# Antibody variants against Cphy_2398

The target is the UPF0102 protein Cphy_2398 from Lachnoclostridium phytofermentans.

Target sequence: MNKKVEGLTKETEAANYLSEQGYQILARNYRCRLGEIDIVARENGYLVFVEVKYRTNVEKGFPEEAITIQKQRRITNTAKYYLLVNRLPESTPCRFDVVVMLKEEIRLIKNAFDAYGS

Starting antibody Fv, numbered sequentially along each chain: VH: QVQLVQSGAEVKKPGSSVKVSCKASGGSIDNYNINWVRQAPGQGLEWMGGINNLLDKTNYAQKFQGRVTITADKSTSTAYMELSSLRSEDTAVYYCARPDGQNPPLGTADDVWGQGTTVTVSS VL: QSVLTQPPSASGTPGQRVTISCSGSSSDIGYMGANWYQQLPGTAPKLLIYDGDKRPSGVPDRFSGSKSGTSASLAISGLQSEDEADYYCAALDSKTRETVFGGGIKLTVL

Folding the sequences together gives this model.
Amino acid sequence: MNKKVEGLTKETEAANYLSEQGYQILARNYRCRLGEIDIVARENGYLVFVEVKYRTNVEKGFPEEAITIQKQRRITNTAKYYLLVNRLPESTPCRFDVVVMLKEEIRLIKNAFDAYGS
Amino acid sequence: QVQLVQSGAEVKKPGSSVKVSCKASGGSIDNYNINWVRQAPGQGLEWMGGINNLLDKTNYAQKFQGRVTITADKSTSTAYMELSSLRSEDTAVYYCARPDGQNPPLGTADDVWGQGTTVTVSS
Amino acid sequence: QSVLTQPPSASGTPGQRVTISCSGSSSDIGYMGANWYQQLPGTAPKLLIYDGDKRPSGVPDRFSGSKSGTSASLAISGLQSEDEADYYCAALDSKTRETVFGGGIKLTVL
Repeated sequence: MNKKVEGLTKETEAANYLSEQGYQILARNYRCRLGEIDIVARENGYLVFVEVKYRTNVEKGFPEEAITIQKQRRITNTAKYYLLVNRLPESTPCRFDVVVMLKEEIRLIKNAFDAYGS
Repeated sequence: QVQLVQSGAEVKKPGSSVKVSCKASGGSIDNYNINWVRQAPGQGLEWMGGINNLLDKTNYAQKFQGRVTITADKSTSTAYMELSSLRSEDTAVYYCARPDGQNPPLGTADDVWGQGTTVTVSS
Repeated sequence: QSVLTQPPSASGTPGQRVTISCSGSSSDIGYMGANWYQQLPGTAPKLLIYDGDKRPSGVPDRFSGSKSGTSASLAISGLQSEDEADYYCAALDSKTRETVFGGGIKLTVL
């Protein structure tokens, strides 16, 4: 199985996990000219933009939870685009979460970073 | 294949209201923006407002704020636009439209349009 | 009434290439790009171009869209008599969050 197909399977597992945690999945693989977001969801009154990180090799332990500043800016700009095309104000409660996957373990990090590049 | 079917033509007096329906067939409206666009005779297109059924949010063009009400009934897959305090300038064809959800994200261009509803306001 | 500016008319002969323009601002076309609609007489608009340069399935590749700064263009190559229609540009204004249309341009095929 090529890595693209494996990655789509892992994103499906992440979406199912989030649904089990009470998230309402709104979009998957959201893409625009500014970037991409793996999962867009609604949870506890927030619009949640989720990055899925995974590894197949346990030797390094869990993948780093931190997202580079450049990636954070790209995700933030893509989230602003999502708000705009849905005609939602920038004051809409938003949150950026990370799902970290290593083999069979899943870790959800709520509010993993604040909006950057604004 | 989703189609939007609108209610029939209406003739109204100034000061009254009109409520136009827009029913989706071959699909639902649950996850779609439904936009309302009007066109006065011999004139261009004008966005009036829309409803985001996934997020339960309505937006109105500033020009129509206070006169237009946009709603949806998910159980019947029908959106509605009501325009009150009608004037002769409101004579137009009223369209509903939504994006096709194939590849672009929700809220992009509208590629499924209703057939239009002619509303004539005359005294 | 229109925020986007289009010339009122254009013309061409069968087989020619015609370019239709649309001018906006940094908050609309400059930020979001333009969509293009064709409207045949007595019919609802039909989407030709979205997100500046993308074609929906079923739209011939002789229709193409482009953007430069705050302006957008629709090019029609191999012009045909059935291309005689009104053409509207549209954009989402990032400041007002409203859709704005051009005034429309009547294309005549001579």

Every structure here is computed, and every outcome comes from comparing predicted interfaces rather than from measurement.

## 1. Heavy K57M + light T99W

Heavy K57, in CDR-H2, rests against target L88, while light T99, in CDR-L3, hydrogen-bonds to target R87. Predicted affinity decreases sharply, and the starting design remains the incumbent. The methionine only grazes target R87, L88 and P89, and the tryptophan hardly meets R87. Trading a small polar partner for a bulky ring is a plausible cause, though either mutation could contribute.

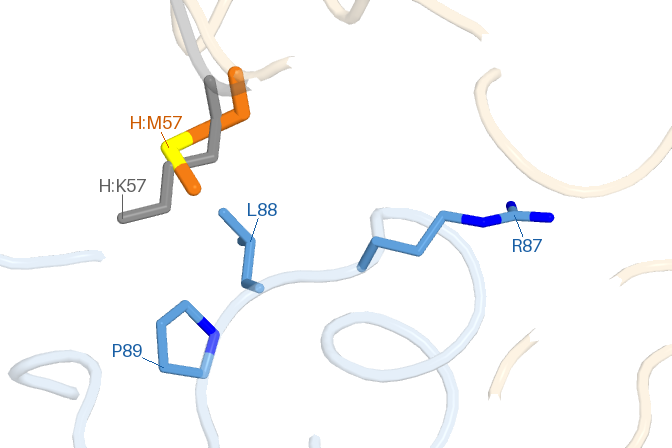
Heavy K57M beside target R87, L88 and P89, with the old side chain gray, the new one orange and target residues blue. Each close-up shows one of several predicted models, with close polar atoms joined by dashes; the discussion ignores those that don't recur across predictions.

## 2. Heavy N35E + light L92W

Heavy N35, in CDR-H1, brushes target R87, and light L92, in CDR-L3, lies against target L84. By the model, this mutant is far less likely to bind, and it is dropped. It cannot be placed reliably on the target, so there are no contacts to explain the loss.

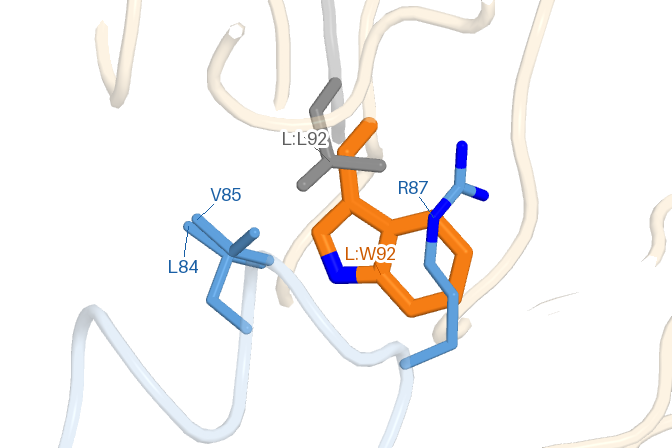
Light L92W with target L84, V85 and R87.

## 3. Heavy N33Y + heavy G107V + light R97I

Heavy N33 (CDR-H1) skims target V85 and N86, and heavy G107 (CDR-H3) skims V85. Light R97 (CDR-L3) contacts target L84, R87 and L88, hydrogen-bonding to the last two. Predicted affinity is essentially unchanged, so the incumbent stays. The tyrosine meets target R87, the valine Y30 and V85, and the isoleucine R87 and P89. New packing may offset the arginine's lost hydrogen bonds.

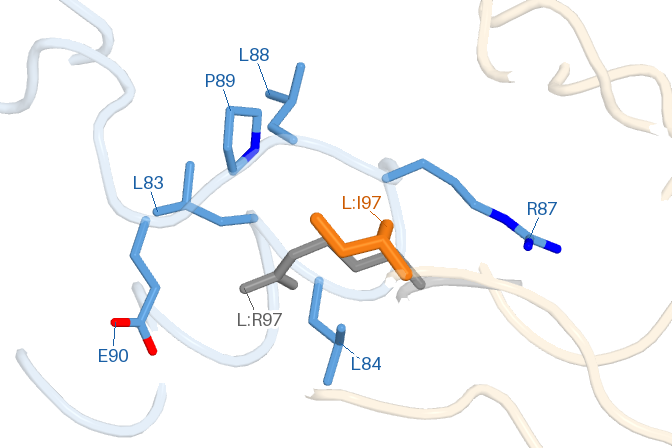
Light R97I with target L84, R87, L88 and P89.

## 4. Heavy L55Q + light R97S

Heavy L55, in CDR-H2, sits against target N86 and L88 and makes a backbone hydrogen bond to target R42. Light R97 spans target L84, R87 and L88. Replacing both decreases predicted affinity, and neither mutation is kept. The pose shifts, with the glutamine against target L88 and T92 and the serine retaining only a backbone bond to R87. These polar replacements probably cover the target's leucines less well.

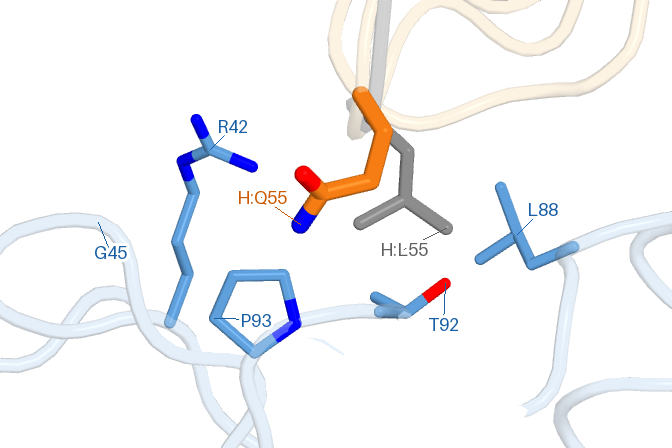
Heavy L55Q near target R42, L88 and T92, with the old binder overlaid on the new pose.

## 5. Heavy L55F + light M32F

Heavy L55 touches target R42, N86 and L88, while light M32, in CDR-L1, leans on Y81 and L84 of a target helix. Predicted affinity increases, and this mutant becomes the incumbent. Heavy F55 reaches across target L26, L47, Y82, N86 and L88, bridging strands and helix, and light F32 adds target V85 to the methionine's contacts. Broad, rigid rings seem to suit these largely hydrophobic surfaces, although their separate contributions are unresolved.

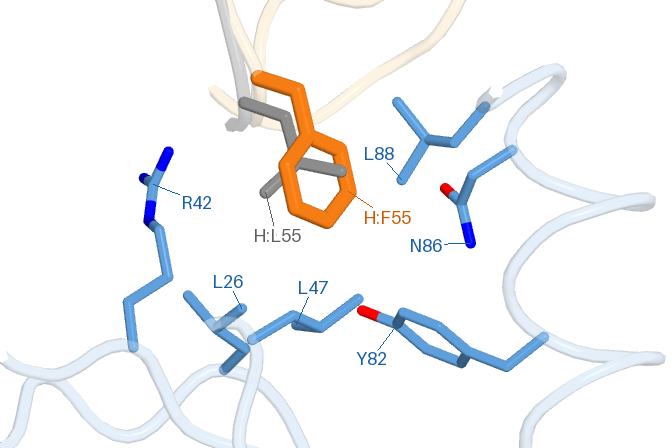
Heavy L55F among target L26, R42, L47, Y82, N86 and L88.

## 6. Light Y31I + light F32A

These neighbouring CDR-L1 rings both cover target Y81 and L84. Light Y31 also has a backbone hydrogen bond to target R33, and light F32 reaches target V85. The model rates the mutant less likely to bind, and the incumbent stands. The isoleucine keeps only the backbone bond, and the alanine scarcely reaches target R33 and Y81. Lost aromatic cover over the helix is the likely cost.

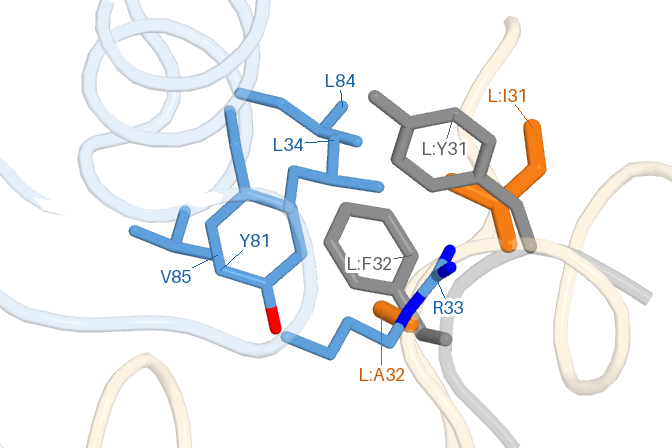
Light Y31I + light F32A with target R33, Y81, L84 and V85.

## 7. Heavy S28T + heavy G101P

Neither heavy S28 in CDR-H1 nor heavy G101 in CDR-H3 touches the target consistently. Predicted affinity holds about level, and the mutant is set aside. The new residues also lack lasting contacts. Nearby, heavy P104 gains target R31 and C32, while heavy F55 loses target L26 and Y82, changes that may cancel.

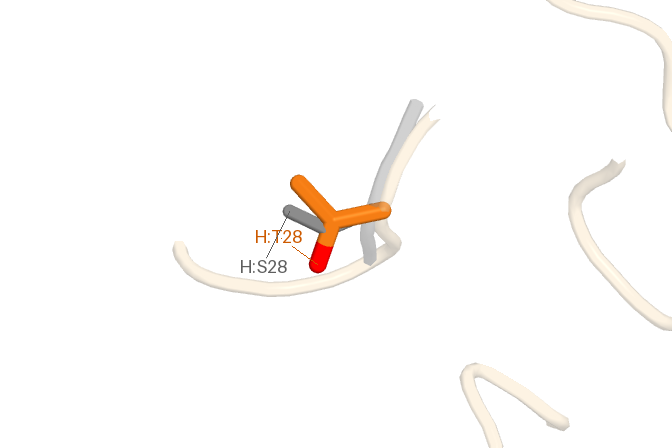
Heavy S28T, with the old binder overlaid on the new pose and no target residue near enough to draw.

## 8. Light Y31F + light R97K

Light Y31 engages target R33, Y81 and L84, and light R97 runs along target L84, R87 and L88. By the model, the mutant is about as likely to bind as the incumbent, which stays. The phenylalanine reproduces the tyrosine's contacts, suggesting that the hydroxyl is dispensable. The lysine holds only target R87, so the arginine's wider reach appears to matter little.

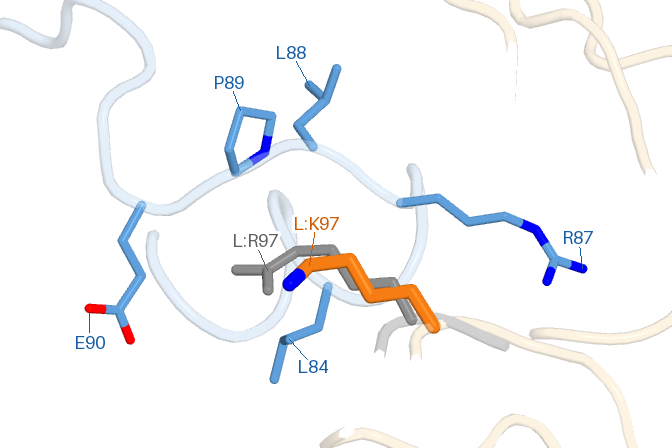
Light R97K with target L84, R87, L88 and P89.

## 9. Heavy G107K + light S94Y

Heavy G107 lies just within reach of target V85, and light S94, in CDR-L3, touches target L84. A slight increase in predicted affinity makes this the incumbent. The lysine still only grazes target V85, and the tyrosine stays on L84, perhaps covering it more fully than serine can. Elsewhere, heavy N103 gains a hydrogen bond to the target R28 backbone, while light R97 releases target L84 and L88. The small gain has no clear single source.

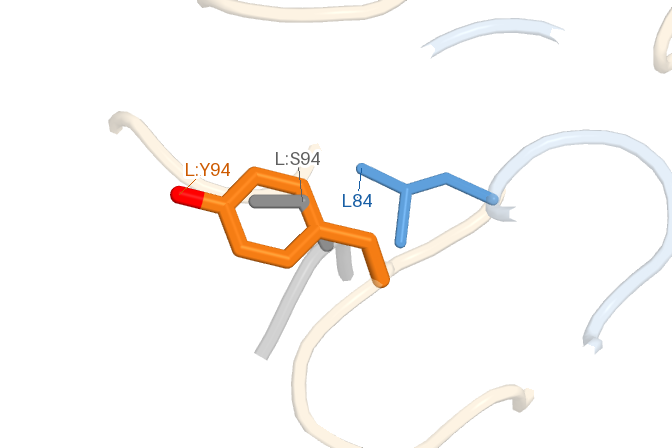
Light S94Y beside target L84.

## 10. Heavy P105Y + light R97Y

Heavy P105, in CDR-H3, has no stable contact. Light R97 now lies against target R87 and P89, with a backbone bond to R87. Predicted affinity decreases, and the incumbent is retained. Heavy Y105 merely brushes target R31, and light Y97 keeps target R87 but loses P89. Light L92 also leaves target V85. The rings may disturb their loops while adding little packing.

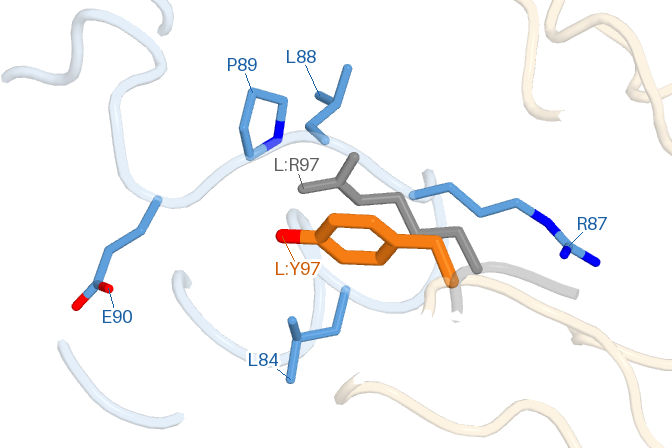
Light R97Y with target L84, R87, L88 and P89.

## 11. Heavy K57I + heavy P105D

Heavy K57 now makes only glancing contact with target L88, and heavy P105 has no regular partner. There is no appreciable change in predicted affinity, so neither mutation is adopted. The isoleucine settles against target L88, a natural hydrophobic pairing, while the aspartate finds no partner. Contacts gained and lost around heavy N59 and N103 may roughly balance.

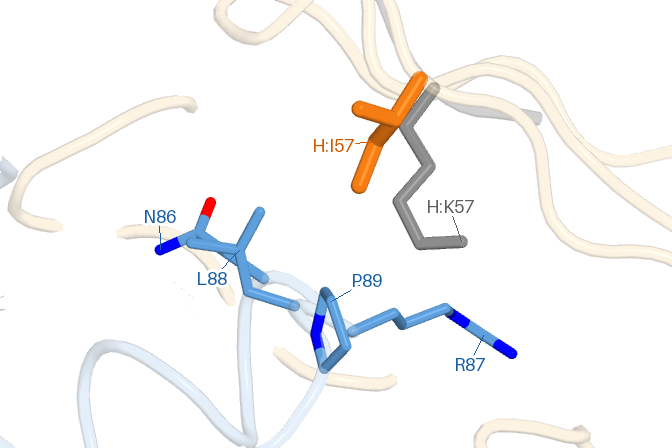
Heavy K57I with target N86, R87, L88 and P89.

## 12. Heavy P105D + heavy D110M + light D28N

Heavy P105 and D110 in CDR-H3 and light D28 in CDR-L1 all lack persistent target contacts. The model finds binding about equally likely, leaving the incumbent in place. None of the replacements engages the target either, which probably explains why the altered charges are tolerated.

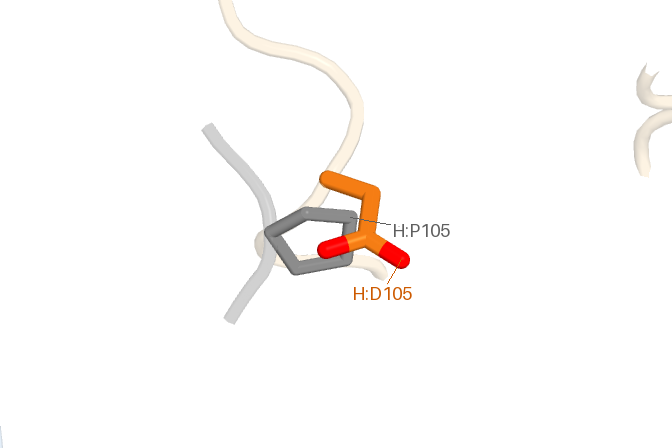
Heavy P105D, with the old binder overlaid on the new pose and no target residue within drawing range.

## 13. Light Y31W + light D51F

Light Y31 covers target Y81 and L84 and makes its backbone bond to target R33, whereas light D51, in CDR-L2, has no settled contact. Predicted affinity decreases, and the mutant is discarded. The tryptophan loses the tyrosine's contacts, while the phenylalanine picks up target R33 and Y81. The indole may be too large for its site, and the new CDR-L2 contacts apparently do not compensate.

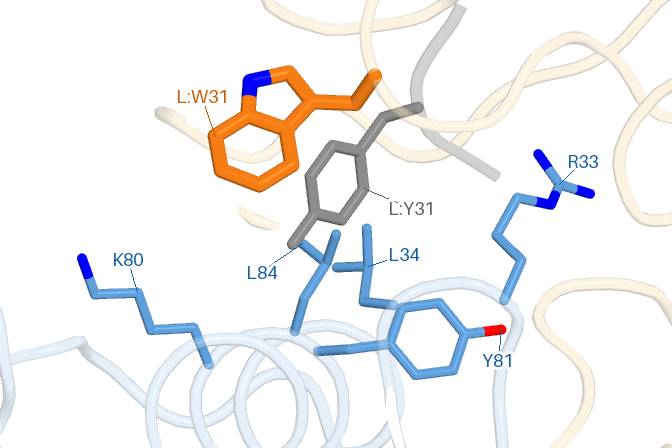
Light Y31W with target R33, L34, Y81 and L84.

## 14. Light F32L + light T99D

Light F32 covers target Y81, L84 and V85, and light T99 hydrogen-bonds to target R87. This mutant is less likely to bind, by the model, and is not kept. The aspartate forms a salt bridge with target R87, but the leucine retains only Y81, and heavy framework residue W47 loses its contact with target R87. Lost packing seems to outweigh the new charge pair.

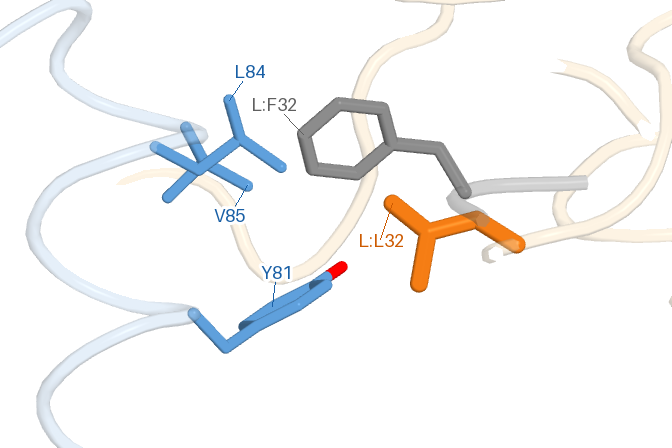
Light F32L against target Y81, L84 and V85.

## 15. Heavy K57I + heavy P99E + heavy G101P

Heavy K57 skims target L88, while heavy P99 and G101, in CDR-H3, have no lasting contacts. Predicted affinity increases, and all three mutations pass into the incumbent. The isoleucine rests on target L88, the glutamate forms a salt bridge with R87, and the proline lies against V85 and N86. Neighbouring heavy Q102 now contacts and hydrogen-bonds to target Y82.

Heavy K57I and G101P each appeared earlier in neutral mutants, which points toward the glutamate or toward cooperation among the three. The salt bridge might, for example, position a loop that proline stiffens, but no mutant isolates it.

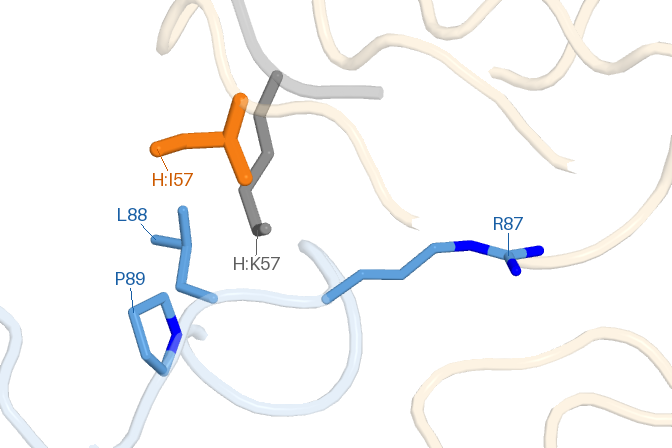
Heavy K57I with target R87, L88 and P89.

## 16. Heavy P101S + light Y31L

Heavy P101 contacts target V85 and N86, and light Y31 lies against target R33, Y81 and L84. The decrease in predicted affinity is large, and the incumbent stands. The serine only skirts target Y82 and N86, and the leucine keeps just the backbone bond to R33. Like isoleucine before it, leucine seems a poor substitute for the ring, and a looser CDR-H3 may add to the loss.

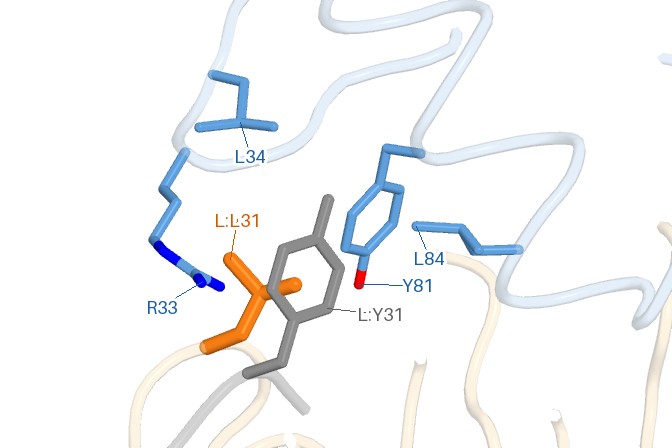
Light Y31L with target R33, L34, Y81 and L84.

## 17. Heavy N52I + heavy E99Y + heavy P101R

Heavy N52, in CDR-H2, hydrogen-bonds to the side chain and backbone of target N86. Heavy E99 pairs with target R87, and heavy P101 touches target V85 and N86. By the model, binding becomes much less likely, so the mutant is dropped. The isoleucine touches target N86 and R87 without hydrogen bonds, the tyrosine hardly reaches R87, and the arginine only brushes Y30 and V85. Removing polar partners from target N86 and R87 together probably accounts for much of the decrease.

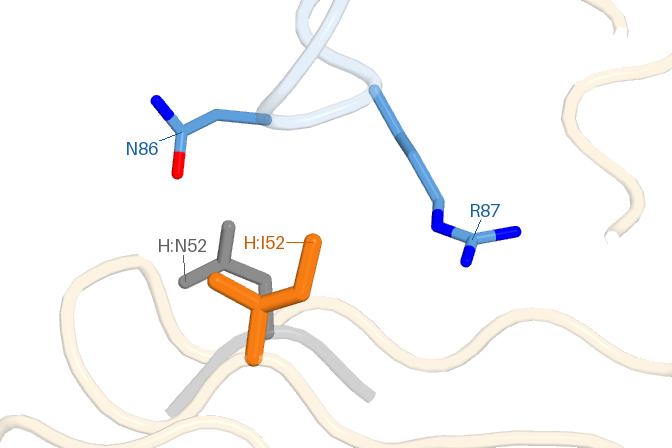
Heavy N52I beside target N86 and R87.

## 18. Heavy F55L + light F32A

Heavy F55 spans target L26, L47, Y82, N86 and L88, and light F32 covers target Y81, L84 and V85. Predicted affinity decreases steeply, and the incumbent is kept. The leucine lies against target R42 but gives up L47 and Y82. The alanine gains a backbone bond to target R33 but loses L84 and V85. Smaller side chains apparently cannot cover these surfaces as the rings do.

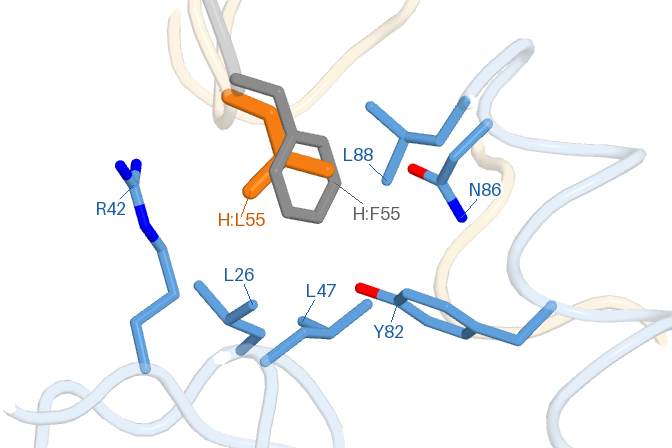
Heavy F55L among target L26, R42, L47, Y82, N86 and L88.

## What the target wants

The best design is mutant 15, whose predicted affinity is far above that of the start and whose interface is modelled with confidence. It carries heavy L55F + K57I + P99E + G101P + G107K and light M32F + S94Y.

Final sequence: VH: QVQLVQSGAEVKKPGSSVKVSCKASGGSIDNYNINWVRQAPGQGLEWMGGINNLFDITNYAQKFQGRVTITADKSTSTAYMELSSLRSEDTAVYYCAREDPQNPPLKTADDVWGQGTTVTVSS VL: QSVLTQPPSASGTPGQRVTISCSGSSSDIGYFGANWYQQLPGTAPKLLIYDGDKRPSGVPDRFSGSKSGTSASLAISGLQSEDEADYYCAALDYKTRETVFGGGIKLTVL

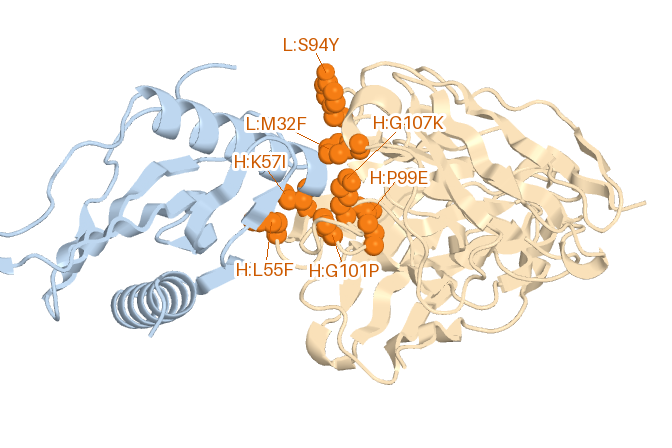
The final complex, with the target pale blue, the binder pale orange and side chains that differ from the start as orange spheres.

The predictions favor aromatic cover on two surfaces. Phenylalanine at heavy 55 suits the patch around target L26, L47, Y82 and L88, with heavy I57 alongside. Phenylalanine at light 32 and tyrosine or phenylalanine at light 31 suit the helical face of target Y81, L84 and V85, where light L92 and Y94 also sit.

They also favor polar partners for target N86 and R87: asparagine at heavy 52, glutamate at heavy 99 and threonine at light 99, with proline at heavy 101 supplying nearby packing. Light 97 appears to accept lysine or isoleucine in place of arginine, and mutations confined to positions without target contacts change little.

Because the mutations came in groups, the cautions are inferences. The predictions argue against smaller side chains at heavy 55 or light 32, aliphatic residues at light 31, tryptophan at light 31, 92 or 99, and stripping target N86 and R87 of their polar partners. A new salt bridge is favored here only where the aromatic packing is preserved.